The target, a DCN1-like protein, had this sequence: MYIIMLVLAWKLEAESMGFFTKEEWLKGMTSLQCDCTEKLQNKFDFLRSQLNDISSFKNIYRYAFDFARDKDQRSLDIDTAKSMLALLLGRTWPLFSVFYQYLEQSKYRVMNKDQWYNVLEFSRTVHADLSNYDEDGAWPVLLDEFVEWQKVRQTS

The starting design, a 65-residue minibinder, had this sequence: SKSLLRKFGEGFLAAVAAGKDIISEKEFQSLMALMFKDEHGIDDDVDLESLSIDELVALADELDN

Backbone model:
């Protein structure tokens, strides 16, 4: 999985997955002080470092939804969502593998923007043992269902 | 599932077909080869700089599956 593609696209303000306009590229490469693609390799450590900044990471995570979705759809296909979640949260979120298992057997074929944003907030605020999950909170139904599924699975 | 590199390569080819004002195929190929090297390391048996966008995508799909 190519996290550096996403961070670069975010830094260059690319509108769509899969291409850079000449304007986007020129502006972005100038801001990175790169005059050719070969010199871009020297910036990869800097680009990866943006993932360590809480504010930048949130912006990159939210950008990833619009970047990765098909432009004729308002939602991500569930397989794309699973892949992007693995890329963004797979190393840092203790519950990620359990949540991935949930998605694999769930009814969901897509993930909308509200669900996408709330998965990040869930990953940052809800404890791995789910002890502080508020069933009466403003969480999307997908996350209510995940929590119920996990609680049942742990008691069987 | 499709790798991110495959989605990126497919988007480029679609933009070329649509006649969008985008970076050159050579420049885009060079970018994809750099990203491939960063993700998978250098394969001494494969000259990544000589591969087409489609060939890079196919190789990435084999390695990601």
């Amino acid at each position: 999985m190519y996290i550096i593609m996403l961070v670069l696209a975010w830094k260059l303000e690319a509108e769509s997955m899969g291409f850079f306009t000449k304007e986007e590229w020129l502006k972005g490469m100038t801001s990175l002080q790169c005059d050719c693609t070969e010199k871009l390799q020297n910036k990869f450590d800097f680009l990866r470092s943006q993932l360590n900044d809480i504010s930048s990471f949130k912006n990159i995570y939210r950008y990833a939804f619009d970047f990765a979705r098909d432009k004729d759809q308002r939602s991500l296909d569930i397989d794309t969502a699973k892949s992007m979640l693995a890329l963004l949260l797979g190393r840092t979120w203790p519950l990620f593998s359990v949540f991935y298992q949930y998605l694999e057997q769930s009814k969901y074929r897509v993930m909308n923007k509200d669900q996408w944003y709330n998965v990040l907030e869930f990953s940052r605020t809800v404890h791995a043992d789910l002890s502080n999950y508020d069933e009466d909170g403003a969480w999307p139904v997908l996350l209510d269902e995940f929590v119920e599924w996990q609680k049942v699975r742990q008691t069987s | 599932s499709k790798s991110l590199l495959r989605k990126f390569g497919e988007g480029f080819l679609a933009a070329v077909a649509a006649g969008k004002d985008i970076i050159s195929e050579k420049e885009f190929q060079s970018l994809m080869a750099l990203m491939f090297k960063d993700e998978h390391g250098i394969d001494d048996d494969v000259d990544l700089e000589s591969l087409s966008i489609d060939e890079l995508v196919a190789l990435a799909d084999e390695l990601d599956n």

The site centred on a target loop containing M17, G18, F19 and F20, flanked by helices bearing M5, L8, W25, F44 and R48, with Y2 near the start of the target chain. The binder covered this largely nonpolar surface mainly with its first two helices and the loop between them. All structures described here, and all gains, losses and ties in binding, were computed rather than measured. Each variant was made by substitution in the best binder design so far.

The first variant combined K to L at position 7 with K to F at position 20. Binder K7 had rested against target M17 and T80, and binder K20 against target F19. Against the starting design, the variant lost heavily on predicted affinity. It could not be placed reliably on the target, so neither substitution could be singled out as the cause.

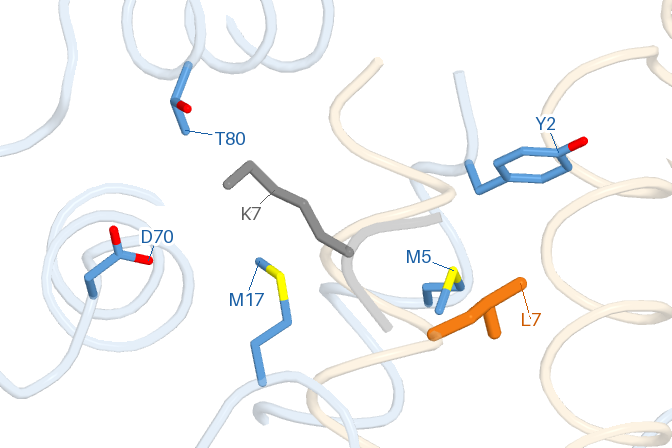
K to L at position 7, laid onto the earlier design's pose, with the old side chain in gray, the new one in orange and target Y2, M5, M17, D70 and T80 in blue. Throughout, dashed lines are the polar contacts of just the one model drawn; the description keeps to bonds found in a majority of the models.

The next variant paired G to I at position 11 with D to Y at position 21. Binder G11 had grazed target M17, G18 and F19, while binder D21 had formed a backbone hydrogen bond and a salt bridge with target K22. When the pair was modeled, the complex was greatly destabilized. No dependable binding arrangement emerged. Isoleucine may have crowded the target loop, and tyrosine lacked the charge for a salt bridge, but the two effects were not separated.

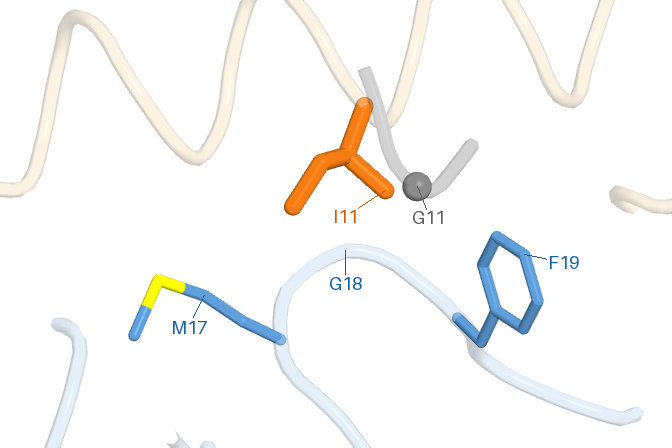
G to I at position 11, beside target M17, G18 and F19.

K to Q at position 7 removed the charge from the first-helix side chain that touched target M17 and T80. As far as predicted binding went, the substitution was neutral, and it was not kept. Glutamine touched only target M17, while binder L4 gained contact with target Y2. The lysine's charge apparently contributed little.

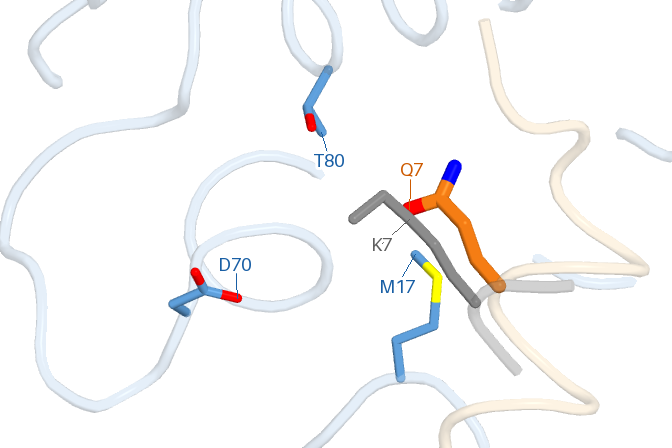
K to Q at position 7, with target M17, D70 and T80.

K to F at position 7 replaced the same lysine, beside target M17 and T80, with an aromatic residue. Against the best design so far, this variant won on predicted affinity and was carried forward. The ring lay against target M17. Binder L4 also reached target Y2 and L6, and binder E39 gained a hydrogen bond to the backbone of target Y2. Methionine packs well with nonpolar groups, which probably favored phenylalanine, although the neighboring adjustments may have helped.

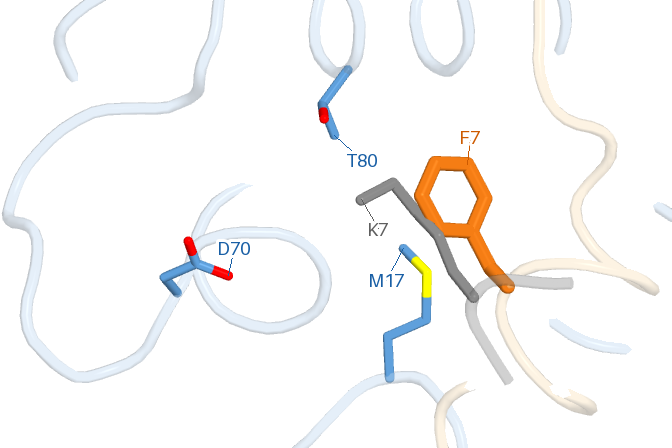
K to F at position 7, with target M17, D70 and T80.

L to I at position 4 came with D to N at position 64. Binder L4 had touched target Y2, L6 and M17, whereas binder D64 had only brushed target Y2. In the model, the stability of the complex was essentially unaffected, and the pair was set aside. Isoleucine exchanged target M17 for L87, and asparagine met target M1, suggesting a roughly even trade of contacts.

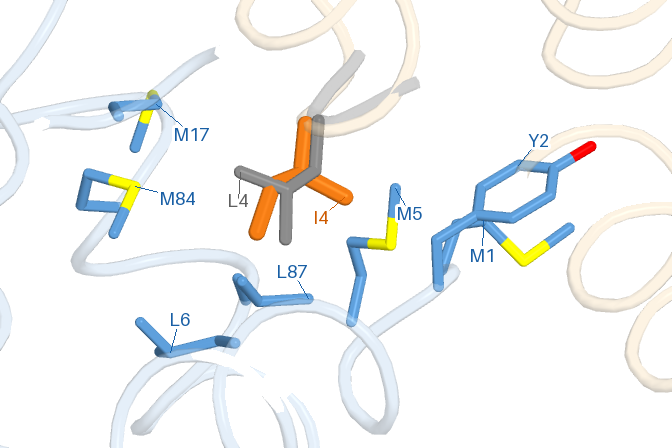
L to I at position 4, among target residues including Y2, L6, M17 and L87.

Another variant joined I to A at position 23 with E to I at position 39. Binder I23 had nestled against target F20 and W25 and shared a backbone hydrogen bond with that F20. Binder E39 had hydrogen-bonded to the backbone of target M1 and Y2. For predicted binding, the combination was severely detrimental. The binder's placement became uncertain. Alanine removed nonpolar bulk and isoleucine removed a polar group, and either loss could have been responsible.

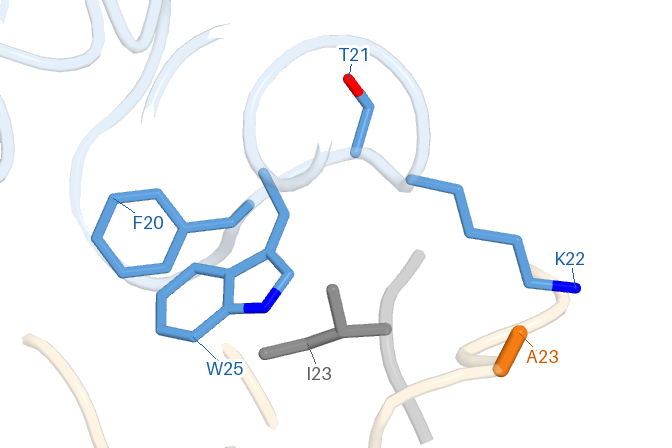
I to A at position 23, laid onto the earlier design's pose, with target F20, T21, K22 and W25.

F to H at position 12 was combined with F to M at position 28. Binder F12 had made a backbone hydrogen bond to target G18, a residue that binder F28 scarcely reached. Against the best design so far, the variant won by a wide margin on predicted affinity, and both substitutions were kept. Histidine preserved the backbone bond, and methionine settled against target F20. Binder K2 and F7 gained contacts with target S83, as did binder F8 with target F19. Flexible methionine may have fitted beside the loop better than a rigid ring, but neither substitution was tested alone.

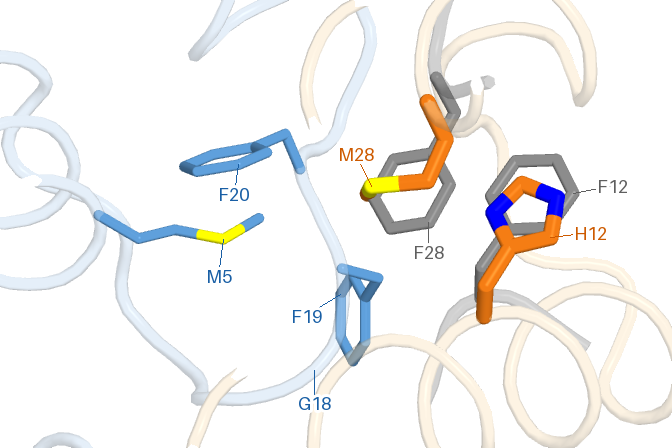
F to M at position 28 and F to H at position 12, with target M5, G18, F19 and F20.

F to V at position 7 shrank a side chain that by then touched target M17, T80 and S83. When it was modeled, the complex was about as stable as before, and phenylalanine stayed. Valine retained only target M17. Binder S1 and K2 let go of target S83, while binder L4 gained target L87. A smaller nonpolar contact with the methionine seemed to suffice in this design.

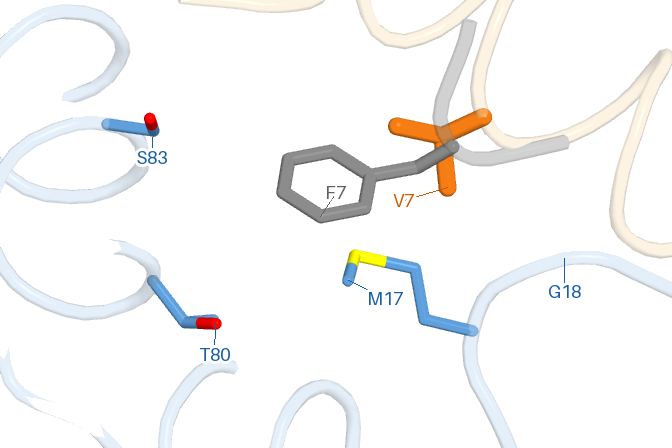
F to V at position 7, with target M17, G18, T80 and S83.

F to I at position 36 altered a second-helix residue that only skimmed target Y2. As far as computed binding went, the substitution was beneficial, and it was carried forward. Isoleucine remained just as marginal to the interface, but binder D64 now touched and hydrogen-bonded to target Y2, while binder L4 lost contact with that tyrosine. The direct contacts did not explain the gain, which may have come from rearrangement nearby.

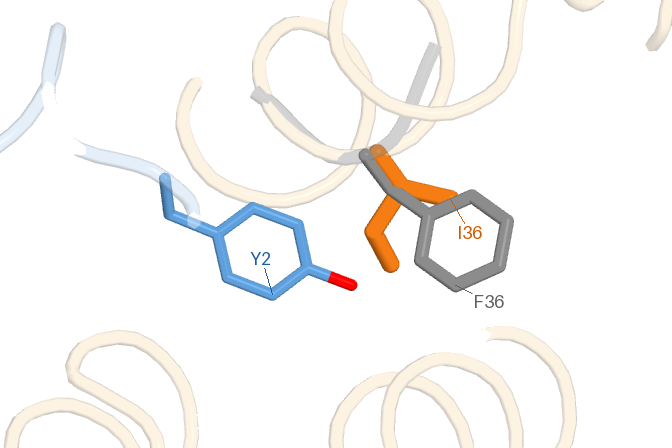
F to I at position 36, near target Y2.

L to Y at position 34 enlarged a second-helix side chain seated against target T37, Q41 and F44. The variant lost to the best design so far on predicted affinity. Tyrosine kept those partners and added target E38, and binder F8 gained target M17, but binder S1, K2 and F7 all parted from target S83. The larger ring may have shifted the binder at the expense of contacts elsewhere.

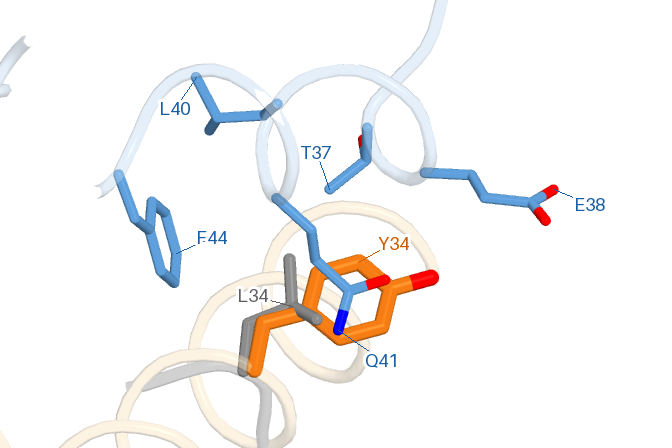
L to Y at position 34, with target T37, E38, L40, Q41 and F44.

I to D at position 23 put a charge in the binder loop, where isoleucine had lain against target F20 and W25. The modeled complex was strongly destabilized. Aspartate kept the backbone hydrogen bond and touched target W25, but no longer packed against target F20. A short, charged side chain probably paid to shed water beside these rings while offering them little nonpolar surface.

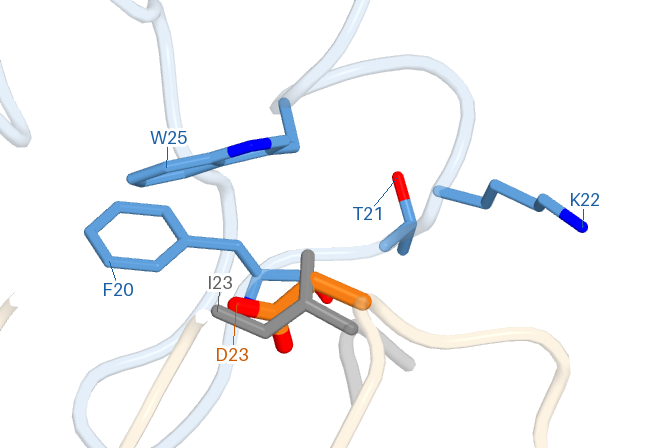
I to D at position 23, with target F20, T21, K22 and W25.

D to E at position 38 lengthened a second-helix residue that touched target F44 and formed a salt bridge with target R48. For predicted binding, the substitution was neutral, so aspartate remained. Glutamate preserved both interactions and also reached target I4. The charge pair evidently tolerated either length.

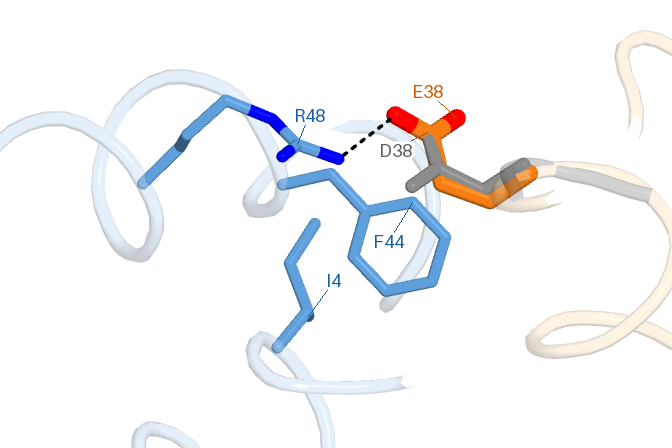
D to E at position 38, with target I4, F44 and R48.

I to W at position 23 replaced the isoleucine next to target F20 and W25 with a large aromatic residue. Against the best design so far, the variant lost badly on predicted affinity. Tryptophan kept the same partners, and binder E27 gained a hydrogen bond to target W25. However, binder K20 lost target F19, and binder I22 and L31 both lost target F20. The extra bulk probably pried its neighbors off the target loop.

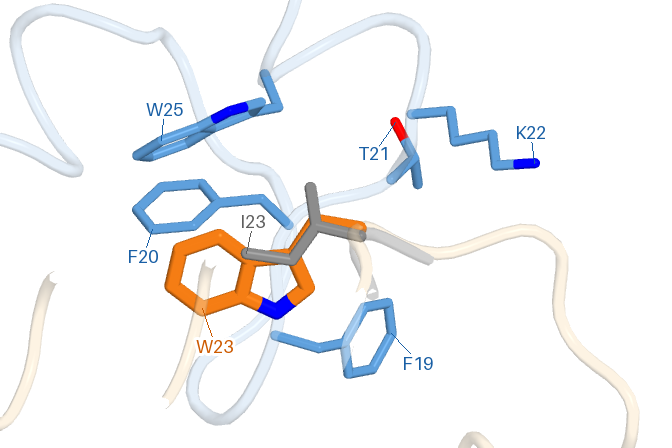
I to W at position 23, with target F19, F20, T21, K22 and W25.

I to L at position 23 changed only the branching of the side chain facing target F20 and W25. When this was modeled, the complex was destabilized, though less than with aspartate or tryptophan. Leucine maintained the local contacts, yet binder S1, K2 and F7 lost target S83. Taken together, the variants suggested that this position needed isoleucine's shape as well as its size and nonpolar character.

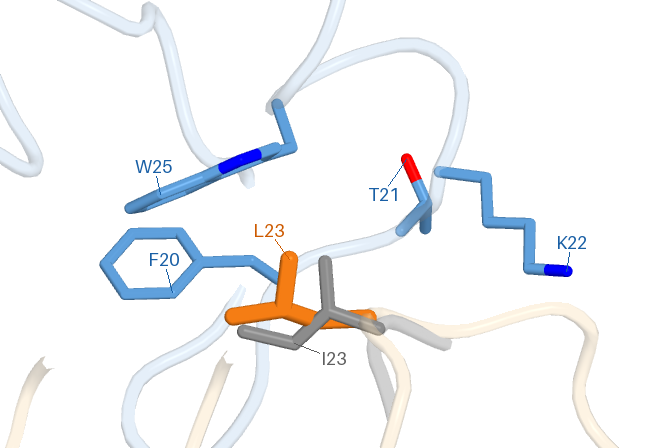
I to L at position 23, with target F20, T21, K22 and W25.

S to T at position 1 added a methyl group at the binder's tip, which touched target S83 and Y100. Its expected effect on binding was neutral, and serine was retained. Threonine met the same two residues, so the methyl group apparently had room but added little.

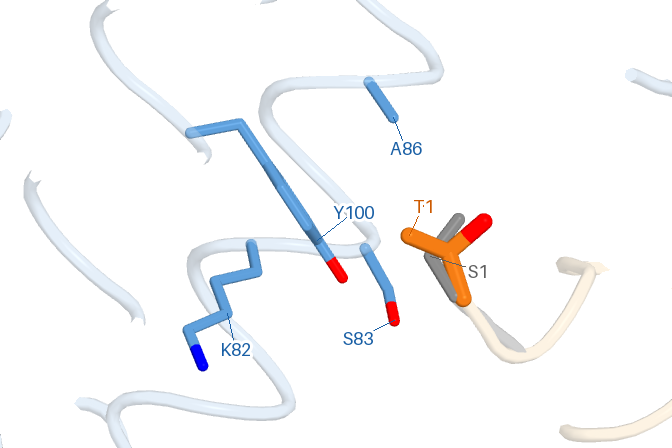
S to T at position 1, with target K82, S83, A86 and Y100.

I to A at position 22 shortened a binder loop residue that lay against target F19 and F20. Against the best design so far, the variant lost on predicted affinity. Alanine made only glancing contact with target F19 through K22, and binder S1, K2 and F7 lost target S83. It was probably too small to cover the two rings.

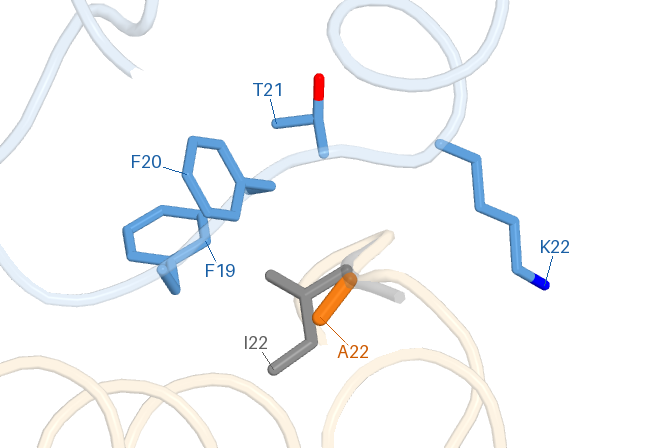
I to A at position 22, with target F19, F20, T21 and K22.

The best design overall carried K to F at position 7, F to H at position 12, F to M at position 28 and F to I at position 36. Its interface was modeled with confidence, and it was predicted to bind far better than the starting design.

Its sequence was: SKSLLRFFGEGHLAAVAAGKDIISEKEMQSLMALMIKDEHGIDDDVDLESLSIDELVALADELDN

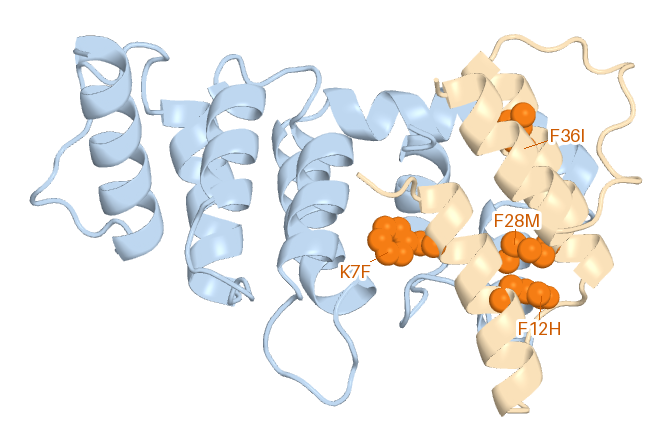
The whole final complex, with the target in pale blue, the binder in pale orange and the side chains that differ from the start as orange spheres.

The predictions favored a binder that fitted closely around the target loop from M17 to F20 and the nearby W25. In the binder, this meant isoleucine at position 23, a substantial nonpolar side chain at 22, and phenylalanine or valine at 7. Histidine at 12 and methionine at 28 were favored as a pair, and isoleucine was preferred to phenylalanine at 36. Backbone hydrogen bonds from binder positions 12, 21 and 23 aligned the chains, while binder L4, F8, L31, L34 and M35 supplied the surrounding nonpolar contacts. At the edges, either acidic residue at binder position 38 paired with target R48, and binder E39, H40 and D64 hydrogen-bonded to target Y2.

The predictions disfavored a negative charge, extra bulk or altered branching at binder position 23, truncation at 22, and tyrosine at 34. The paired substitutions at 7 and 20, at 11 and 21, and at 23 and 39 were also strongly disfavored, although the share of each member remained unknown.